# Substitutions in a minibinder for a tryptophan synthase subunit beta like protein

A lone phenylalanine is the only aromatic residue in a largely helical site on the target, a tryptophan synthase subunit beta like protein from Halomonadaceae.

Target sequence: MYVQRDKNGNIKLLSRDSSPDCSEYLSPDSPEIALFLGKQVAYQEGDRLRQSDLEFVRVLEDVIEVLMDKGVISFTDLPDAAREKLMTRQNLRRRVNDVGLMDDSDSDVI

The starting binder, 92 residues long: SAYRPRLLAMALENADEDDSILATGILAVAERGPAAQIKAIVQTTKEVRRKTPLPPIKRRRTRLLLMILRAMKREKRVAEGLPPPDPDDNNN

A model of the two together, with the target as the first chain:
């Protein structure tokens, strides 16, 4: 595979074809390519969750989680809608984290 | 009070359903609890904000949520016969 690097030396783009700006060859088995592809898959699959990490809802989720860890509130103190939303979001975050690494499970998207 | 609904509307401006559901959930717990519980919720919200690098829009929403919670805490302290919060507490 051919790569283009940014000014920090990180892979910015992969191509099967060489070009004037994308001419450095790396083996497809390179750990650096595997890491880049794992980040790319996590980025696309986690678009809803990444948007959530950049949005107000992520702060709210963290606040609730910390409050439960401290024993200030319990999960059952929350309204049903909030409990259901937290469970859905935790399942979605778990799935994105499992896919976002080039791990041993061999993600379907890669 | 009229102040709390307006602040909530500002905090949820352009928010999606998840923002609304979780913010309402926190406020529902705070409404049922004593002032001491609201104080703990305020402190935890500040701790999460401090540890979380947020863009300016999300810092504004967190600040508005904190204003609502502090107003609720003041109301609860009055109802409990407690003195008003220390002006130098958490708001410096």
């Amino acid at each position: 595979m051919y790569v283009q690097r940014d000014k920090n030396g990180n892979i910015k783009l992969l191509s099967r074809d060489s070009s004037p700006d994308c001419s450095e060859y790396l083996s497809p088995d390179s750990p650096e390519i595997a890491l880049f592809l794992g980040k790319q898959v996590a980025y696309q699959e986690g678009d809803r969750l990444r948007q959530s990490d950049l949005e107000f809802v992520r702060v709210l989720e963290d606040v609730i989680e910390v409050l439960m860890d401290k024993g200030v509130i319990s999960f059952t103190d929350l309204p049903d809608a909030a409990r259901e939303k937290l469970m859905t979001r935790q399942n979605l975050r778990r799935r994105v984290n499992d896919v976002g690494l080039m791990d041993d499970s061999d993600s379907d998207v890669i | 009070s009229a102040y709390r609904p307006r602040l909530l509307a500002m905090a949820l401006e352009n928010a999606d359903e998840d923002d609304s559901i979780l913010a309402t959930g926190i406020l529902a717990v705070a409404e049922r609890g004593p002032a001491a519980q609201i104080k703990a919720i305020v402190q935890t919200t500040k701790e999460v904000r401090r540890k979380t690098p947020l863009p300016p829009i999300k810092r504004r929403r967190t600040r508005l949520l904190l204003m609502i919670l502090r107003a609720m805490k003041r109301e609860k302290r009055v109802a409990e016969g407690l003195p008003p919060p220390d002006p130098d507490d958490n708001n410096n």

All structures and binding outcomes here are computed predictions, not measurements. Each design alters the binder of the running best, initially the starting sequence.

## V to F at position 48

V48, in binder helix 3, rests against target V59, D62 and V63. True or false: phenylalanine would cost the binder some binding. False; predicted binding is retained. F48 meets the same residues, suggesting room for a ring but little benefit. The running best stands.

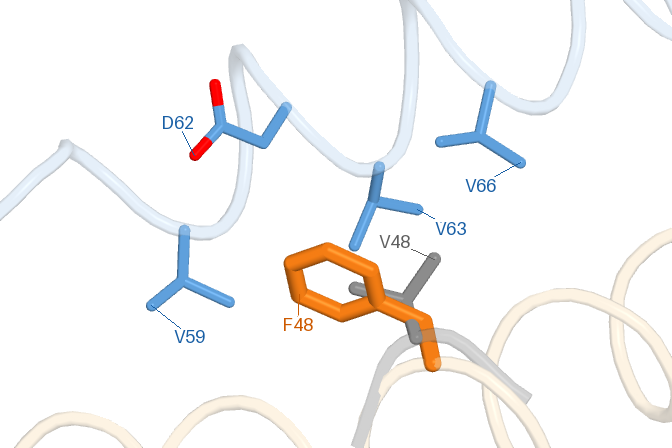
V to F at position 48, old side chain gray and new orange, with target V59, D62, V63 and V66 in blue. Here and below, any dashes link polar atoms that lie close in one sampled model; the text goes by what most predictions agree on, which may be fewer bonds.

## R to P at position 32

R32, in binder helix 2, hydrogen-bonds to the backbone of target D77. Would proline make the binder better? Probably not; it looks far worse, with no reliable placement on the target. Proline cannot donate that bond and may distort the helix.

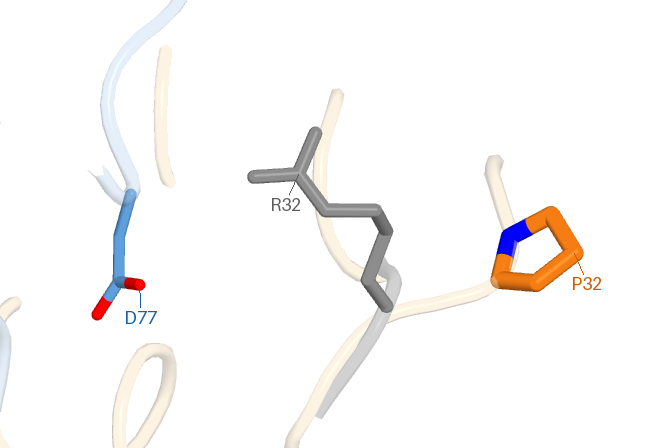
R to P at position 32, with target D77.

## L to D at position 22

Binder L22, in helix 2, nestles among target L60, E61, I64, K85 and L86. With aspartate, does the binder bind more or less avidly? Far less avidly, the prediction suggests, and its position is uncertain. Burying a charge among mostly nonpolar groups is probably costly.

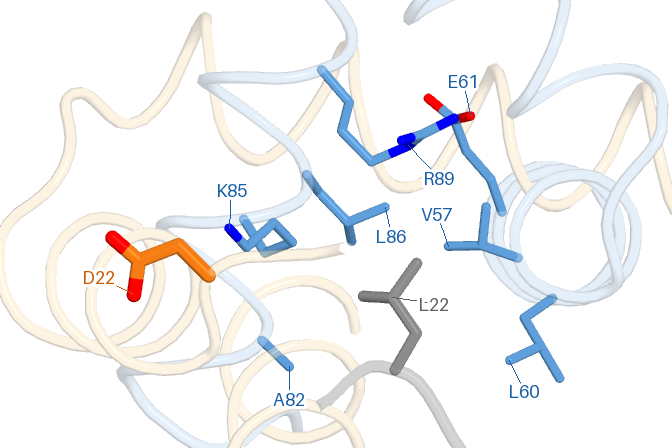
L to D at position 22, with target residues including L60, K85 and L86.

## V to A at position 29

Binder V29, in helix 2, lies against target D77 and L78. What does alanine do to binding? It weakens predicted binding. No dependable complex emerges, but a methyl group may be too small to replace valine's packing.

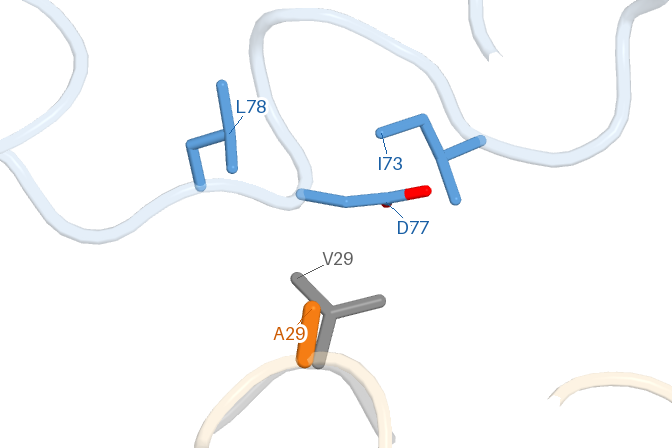
V to A at position 29, with target I73, D77 and L78.

## D to R at position 18, T to I at position 45

Binder D18, in helix 2, forms salt bridges with target K85 and R89, while T45 in helix 3 touches target V63. How do these substitutions change affinity? They are predicted to lower it, leaving the binding mode unclear. Arginine may repel aspartate's former partners, though neither substitution is tested alone.

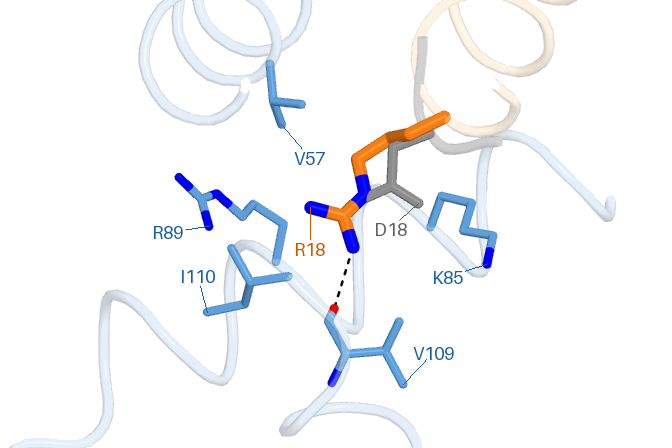
D to R at position 18, with target residues including V57, K85 and R89.

## D to A at position 19

Binder D19, in helix 2, sits against target V57. Is binding preserved with alanine? Preserved and greatly improved, by prediction. A19 contacts target F56, as binder K58 now does too. Removing a charge beside nonpolar residues probably lowers the cost of shedding water. This design becomes the running best.

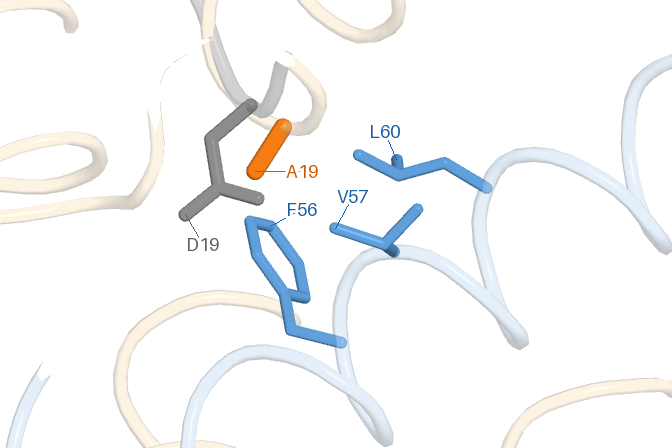
D to A at position 19, with target F56, V57 and L60.

## I to A at position 26, L to I at position 65

Binder I26, in helix 2, contacts target I64, and L65 in helix 4 grazes target L60. True or false: this pair would cost some binding. True; much predicted binding is lost. A26 still reaches target I64, and I65 brushes target F56. Alanine plausibly underfills the interface, though this design alone cannot separate the effects.

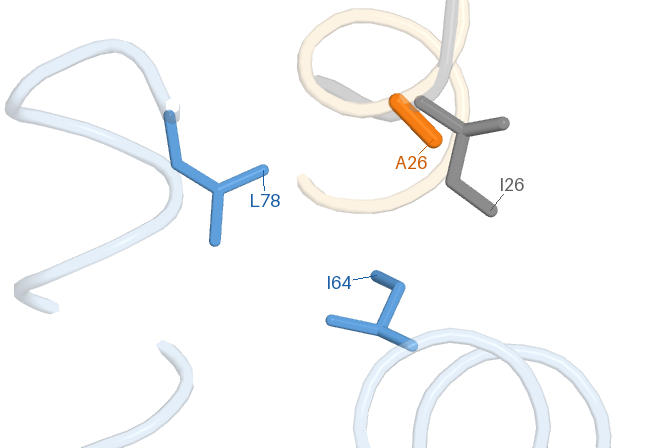
I to A at position 26, with target I64 and L78.

## V to L at position 48

Binder V48 spans target V59, D62 and V63. Would leucine make the binder better? Probably not; it looks worse. L48 keeps the latter two contacts but loses V59. Since the larger phenylalanine is tolerated in the starting binder, shape seems a likelier cause than size.

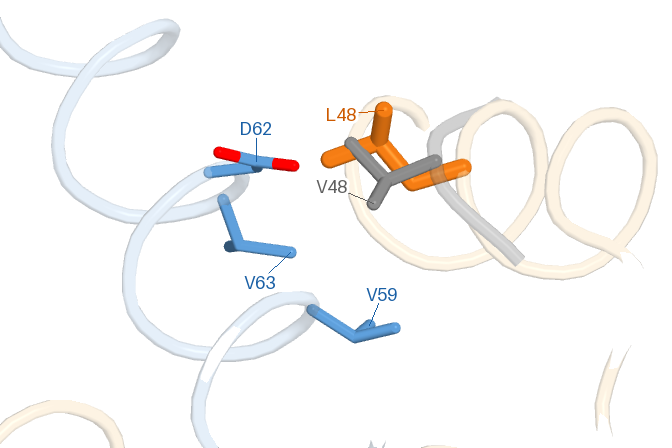
V to L at position 48, with target V59, D62 and V63.

## V to T at position 29, T to V at position 62

Binder V29 now meets target I73, D77 and L78, while T62 in helix 4 skims target F56. After these substitutions, is binding more or less avid? Far less avid in the prediction, with no trustworthy bound arrangement. A hydroxyl may suit position 29's greasy neighbours poorly, but either substitution could contribute.

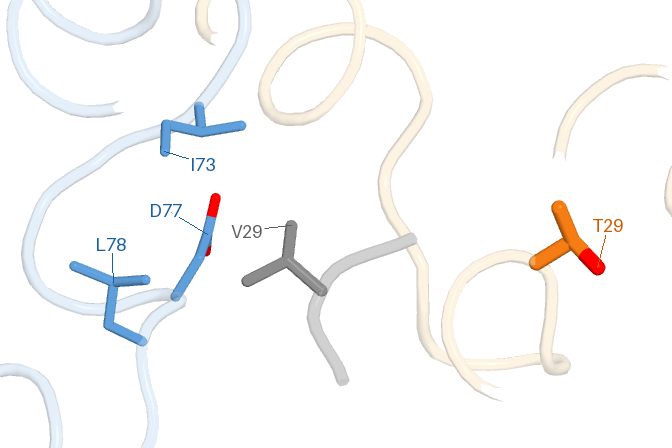
V to T at position 29, with target I73, D77 and L78.

## L to V at position 12

Binder L12, in helix 1, just reaches target F56. What does valine do to binding? It weakens modelled binding. V12 makes no lasting target contact, although losing so faint a touch hardly explains the result.

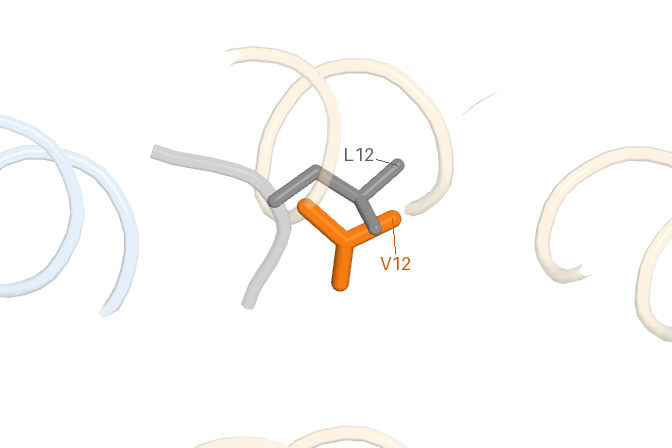
L to V at position 12, with no target residue close enough to draw.

## A to M at position 19

Binder A19 rests on target F56. How does methionine change affinity? It is expected to lower it. M19 touches target F56 and V57, but binder A23 loses target L60. The longer side chain may prop the helix away, so being nonpolar seems insufficient here.

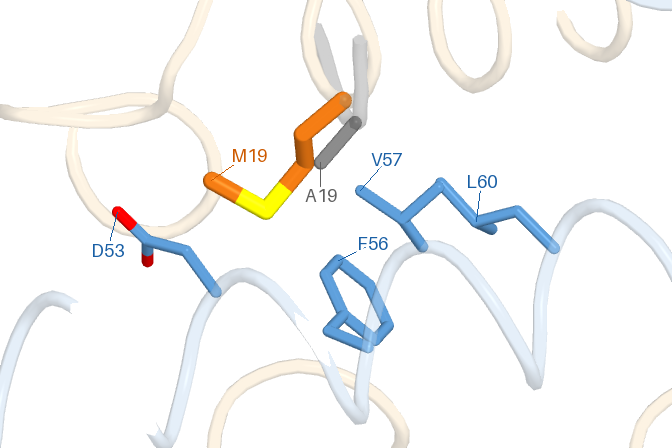
A to M at position 19, with target D53, F56, V57 and L60.

## Q to R at position 43, P to S at position 55

Binder Q43, in helix 3, has no consistent target partner, and loop residue P55 grazes target E55. Is binding preserved in this design? Yes, predicted binding is essentially preserved. R43 stays unengaged and S55 only brushes target S52 and E55, suggesting peripheral roles. Neither substitution is kept.

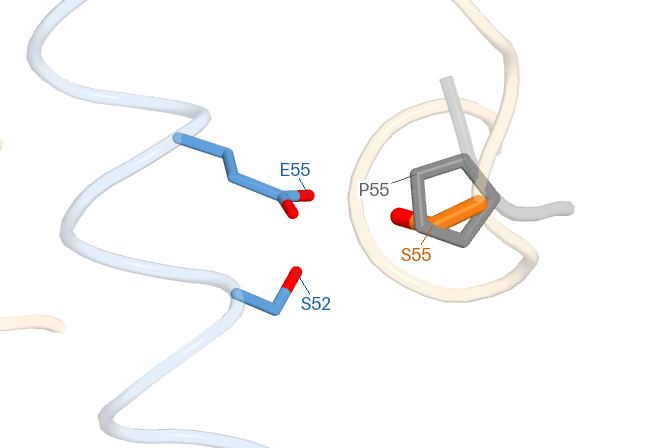
P to S at position 55, with target S52 and E55.

## D to S at position 16, K to A at position 58

Binder loop residue D16 lightly touches target D53 and V57. K58, in binder helix 4, contacts target S52 and F56 and forms a salt bridge with D53. True or false: these substitutions would cost some binding. False; predicted binding improves.

S16 hydrogen-bonds to target D53 through both backbone and side chain, A58 retains target F56, and binder I26 gains target L60 and V63. Replacing like-charge repulsion with hydrogen bonds may outweigh the lost salt bridge, though neither substitution can be credited alone. Both join A19 in the running best.

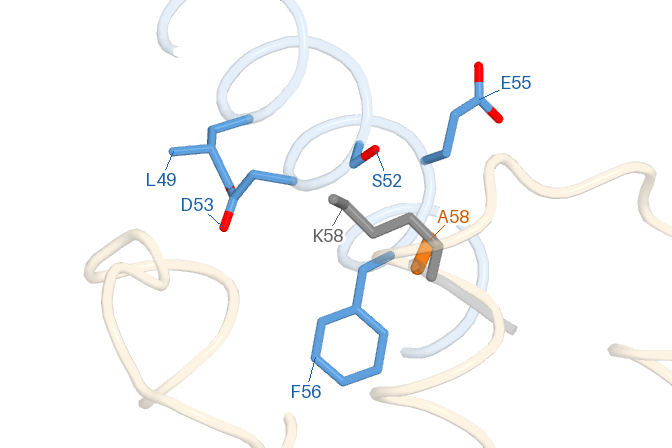
K to A at position 58, with target L49, S52, D53, E55 and F56.

## A to F at position 23, P to D at position 55

Binder A23, in helix 2, touches target L60, and P55 now leans on target S52 and E55. Would this pair make the binder better? Probably not; it looks unchanged. F23 adds target F56 and D55 hydrogen-bonds to target S52, but binder A19 and L54 lose target F56 and E55 respectively. Gains and losses may cancel, and the running best stands.

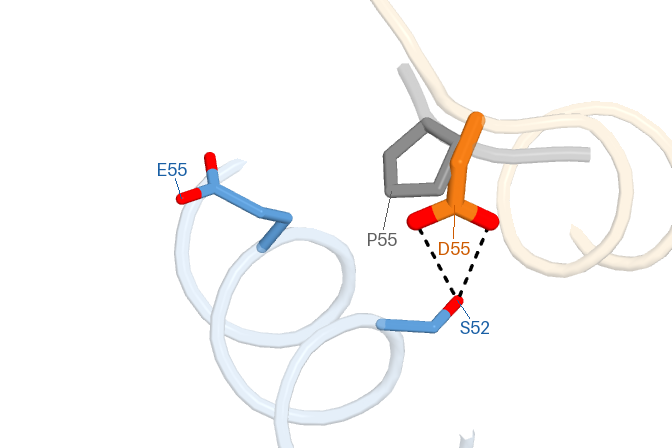
P to D at position 55, with target S52 and E55.

## L to I at position 65

Binder L65 is in marginal contact with target L60. With isoleucine alone, is binding more or less avid? Apparently neither; computed binding looks unchanged. I65 settles against target F56 but is not carried forward. Its neutrality here points to alanine at position 26 as the likely cause of the earlier pair's loss.

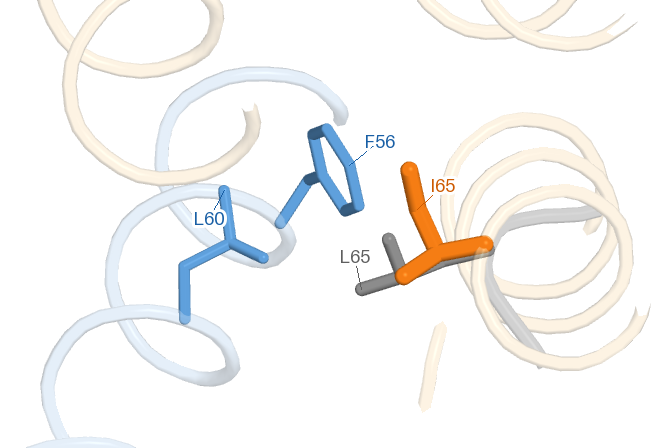
L to I at position 65, with target F56 and L60.

## P to K at position 53

Binder loop residue P53 skims target E55. What does lysine do to binding? Nothing notable; predicted binding holds steady. K53 finds no stable target partner, so probably little is gained or lost. The running best keeps proline.

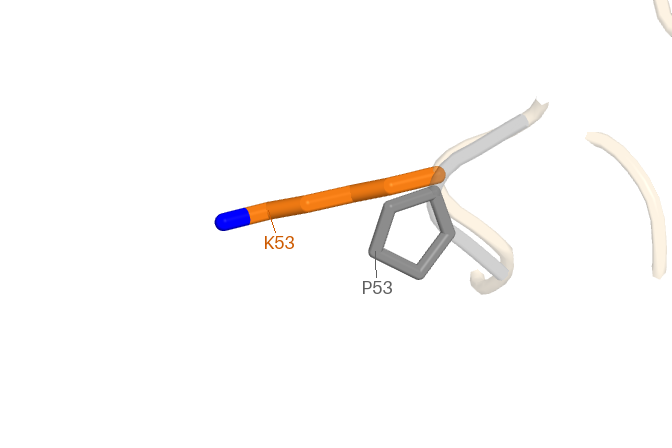
P to K at position 53, with no target residue close enough to draw.

## G to Y at position 25, I to V at position 41

Binder G25, in helix 2, lies just within reach of target L78, P79 and A82, while I41 in helix 3 contacts target L67. How does this pair change affinity? It lowers predicted affinity sharply.

Y25 presses on target I64, I73, L78 and P79, and V41 keeps target L67. However, binder D18, L22 and A28 lose target V57, K85 and P79 respectively. Tyrosine may wedge helix 2 out of place, though valine could share the blame.

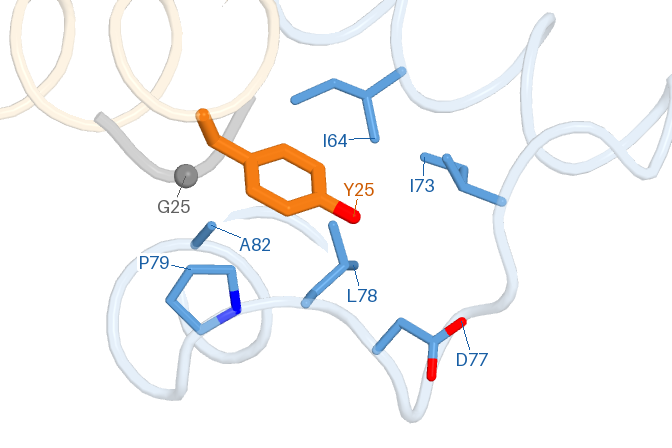
G to Y at position 25, with target residues including I64, I73, L78 and P79.

## I to Q at position 26

Binder I26 fits against target L60, V63 and I64. Is binding preserved with glutamine? No, it is predicted to fall steeply, and the binder cannot be placed with confidence. A polar amide probably lacks hydrogen-bond partners in this hydrophobic patch.

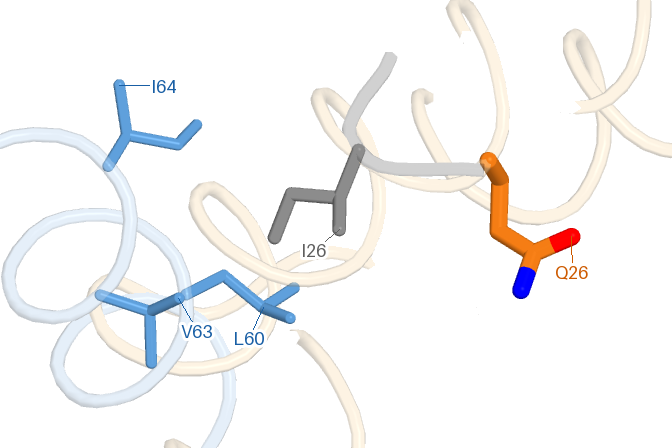
I to Q at position 26, with target L60, V63 and I64.

## What this target wants from a binder

The best design, predicted to bind far better than the start, carries D to S at position 16, D to A at position 19 and K to A at position 58.

Its sequence: SAYRPRLLAMALENASEDASILATGILAVAERGPAAQIKAIVQTTKEVRRKTPLPPIARRRTRLLLMILRAMKREKRVAEGLPPPDPDDNNN

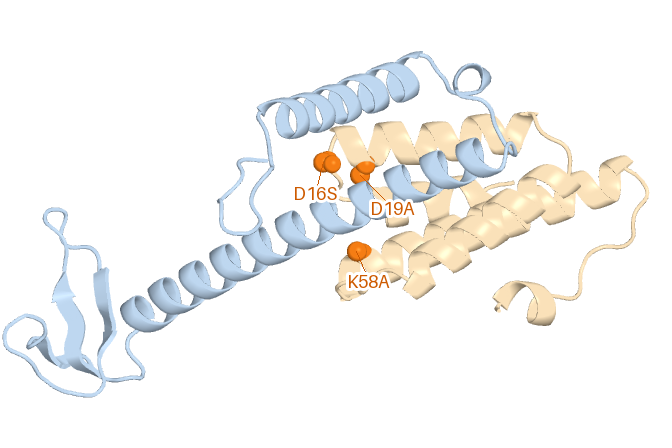
The final complex, target pale blue and binder pale orange, with side chains that differ from the start as orange spheres.

The predictions favor a hydrophobic face on binder helix 2, with L22, I26 and V29 covering the target surface around L60, I64 and L78. Helix 3 adds nonpolar contacts through I41 and V48. Beside target F56, binder position 19 does best with small, uncharged alanine.

Around that core, the favored design pairs binder D18 with target K85 and R89, and binder S16 with target D53, alongside alanine at position 58. It also keeps glycine at position 25. These preferences are less certain because they rest on paired substitutions.

The predictions argue against charged, polar or undersized replacements in the helix 2 core, proline at position 32, leucine at 48, valine at 12 and probably bulk at 25. The substitutions tried at binder positions 23, 43, 53, 55 and 65 appear to matter little. An added contact may bring no benefit when it displaces existing ones.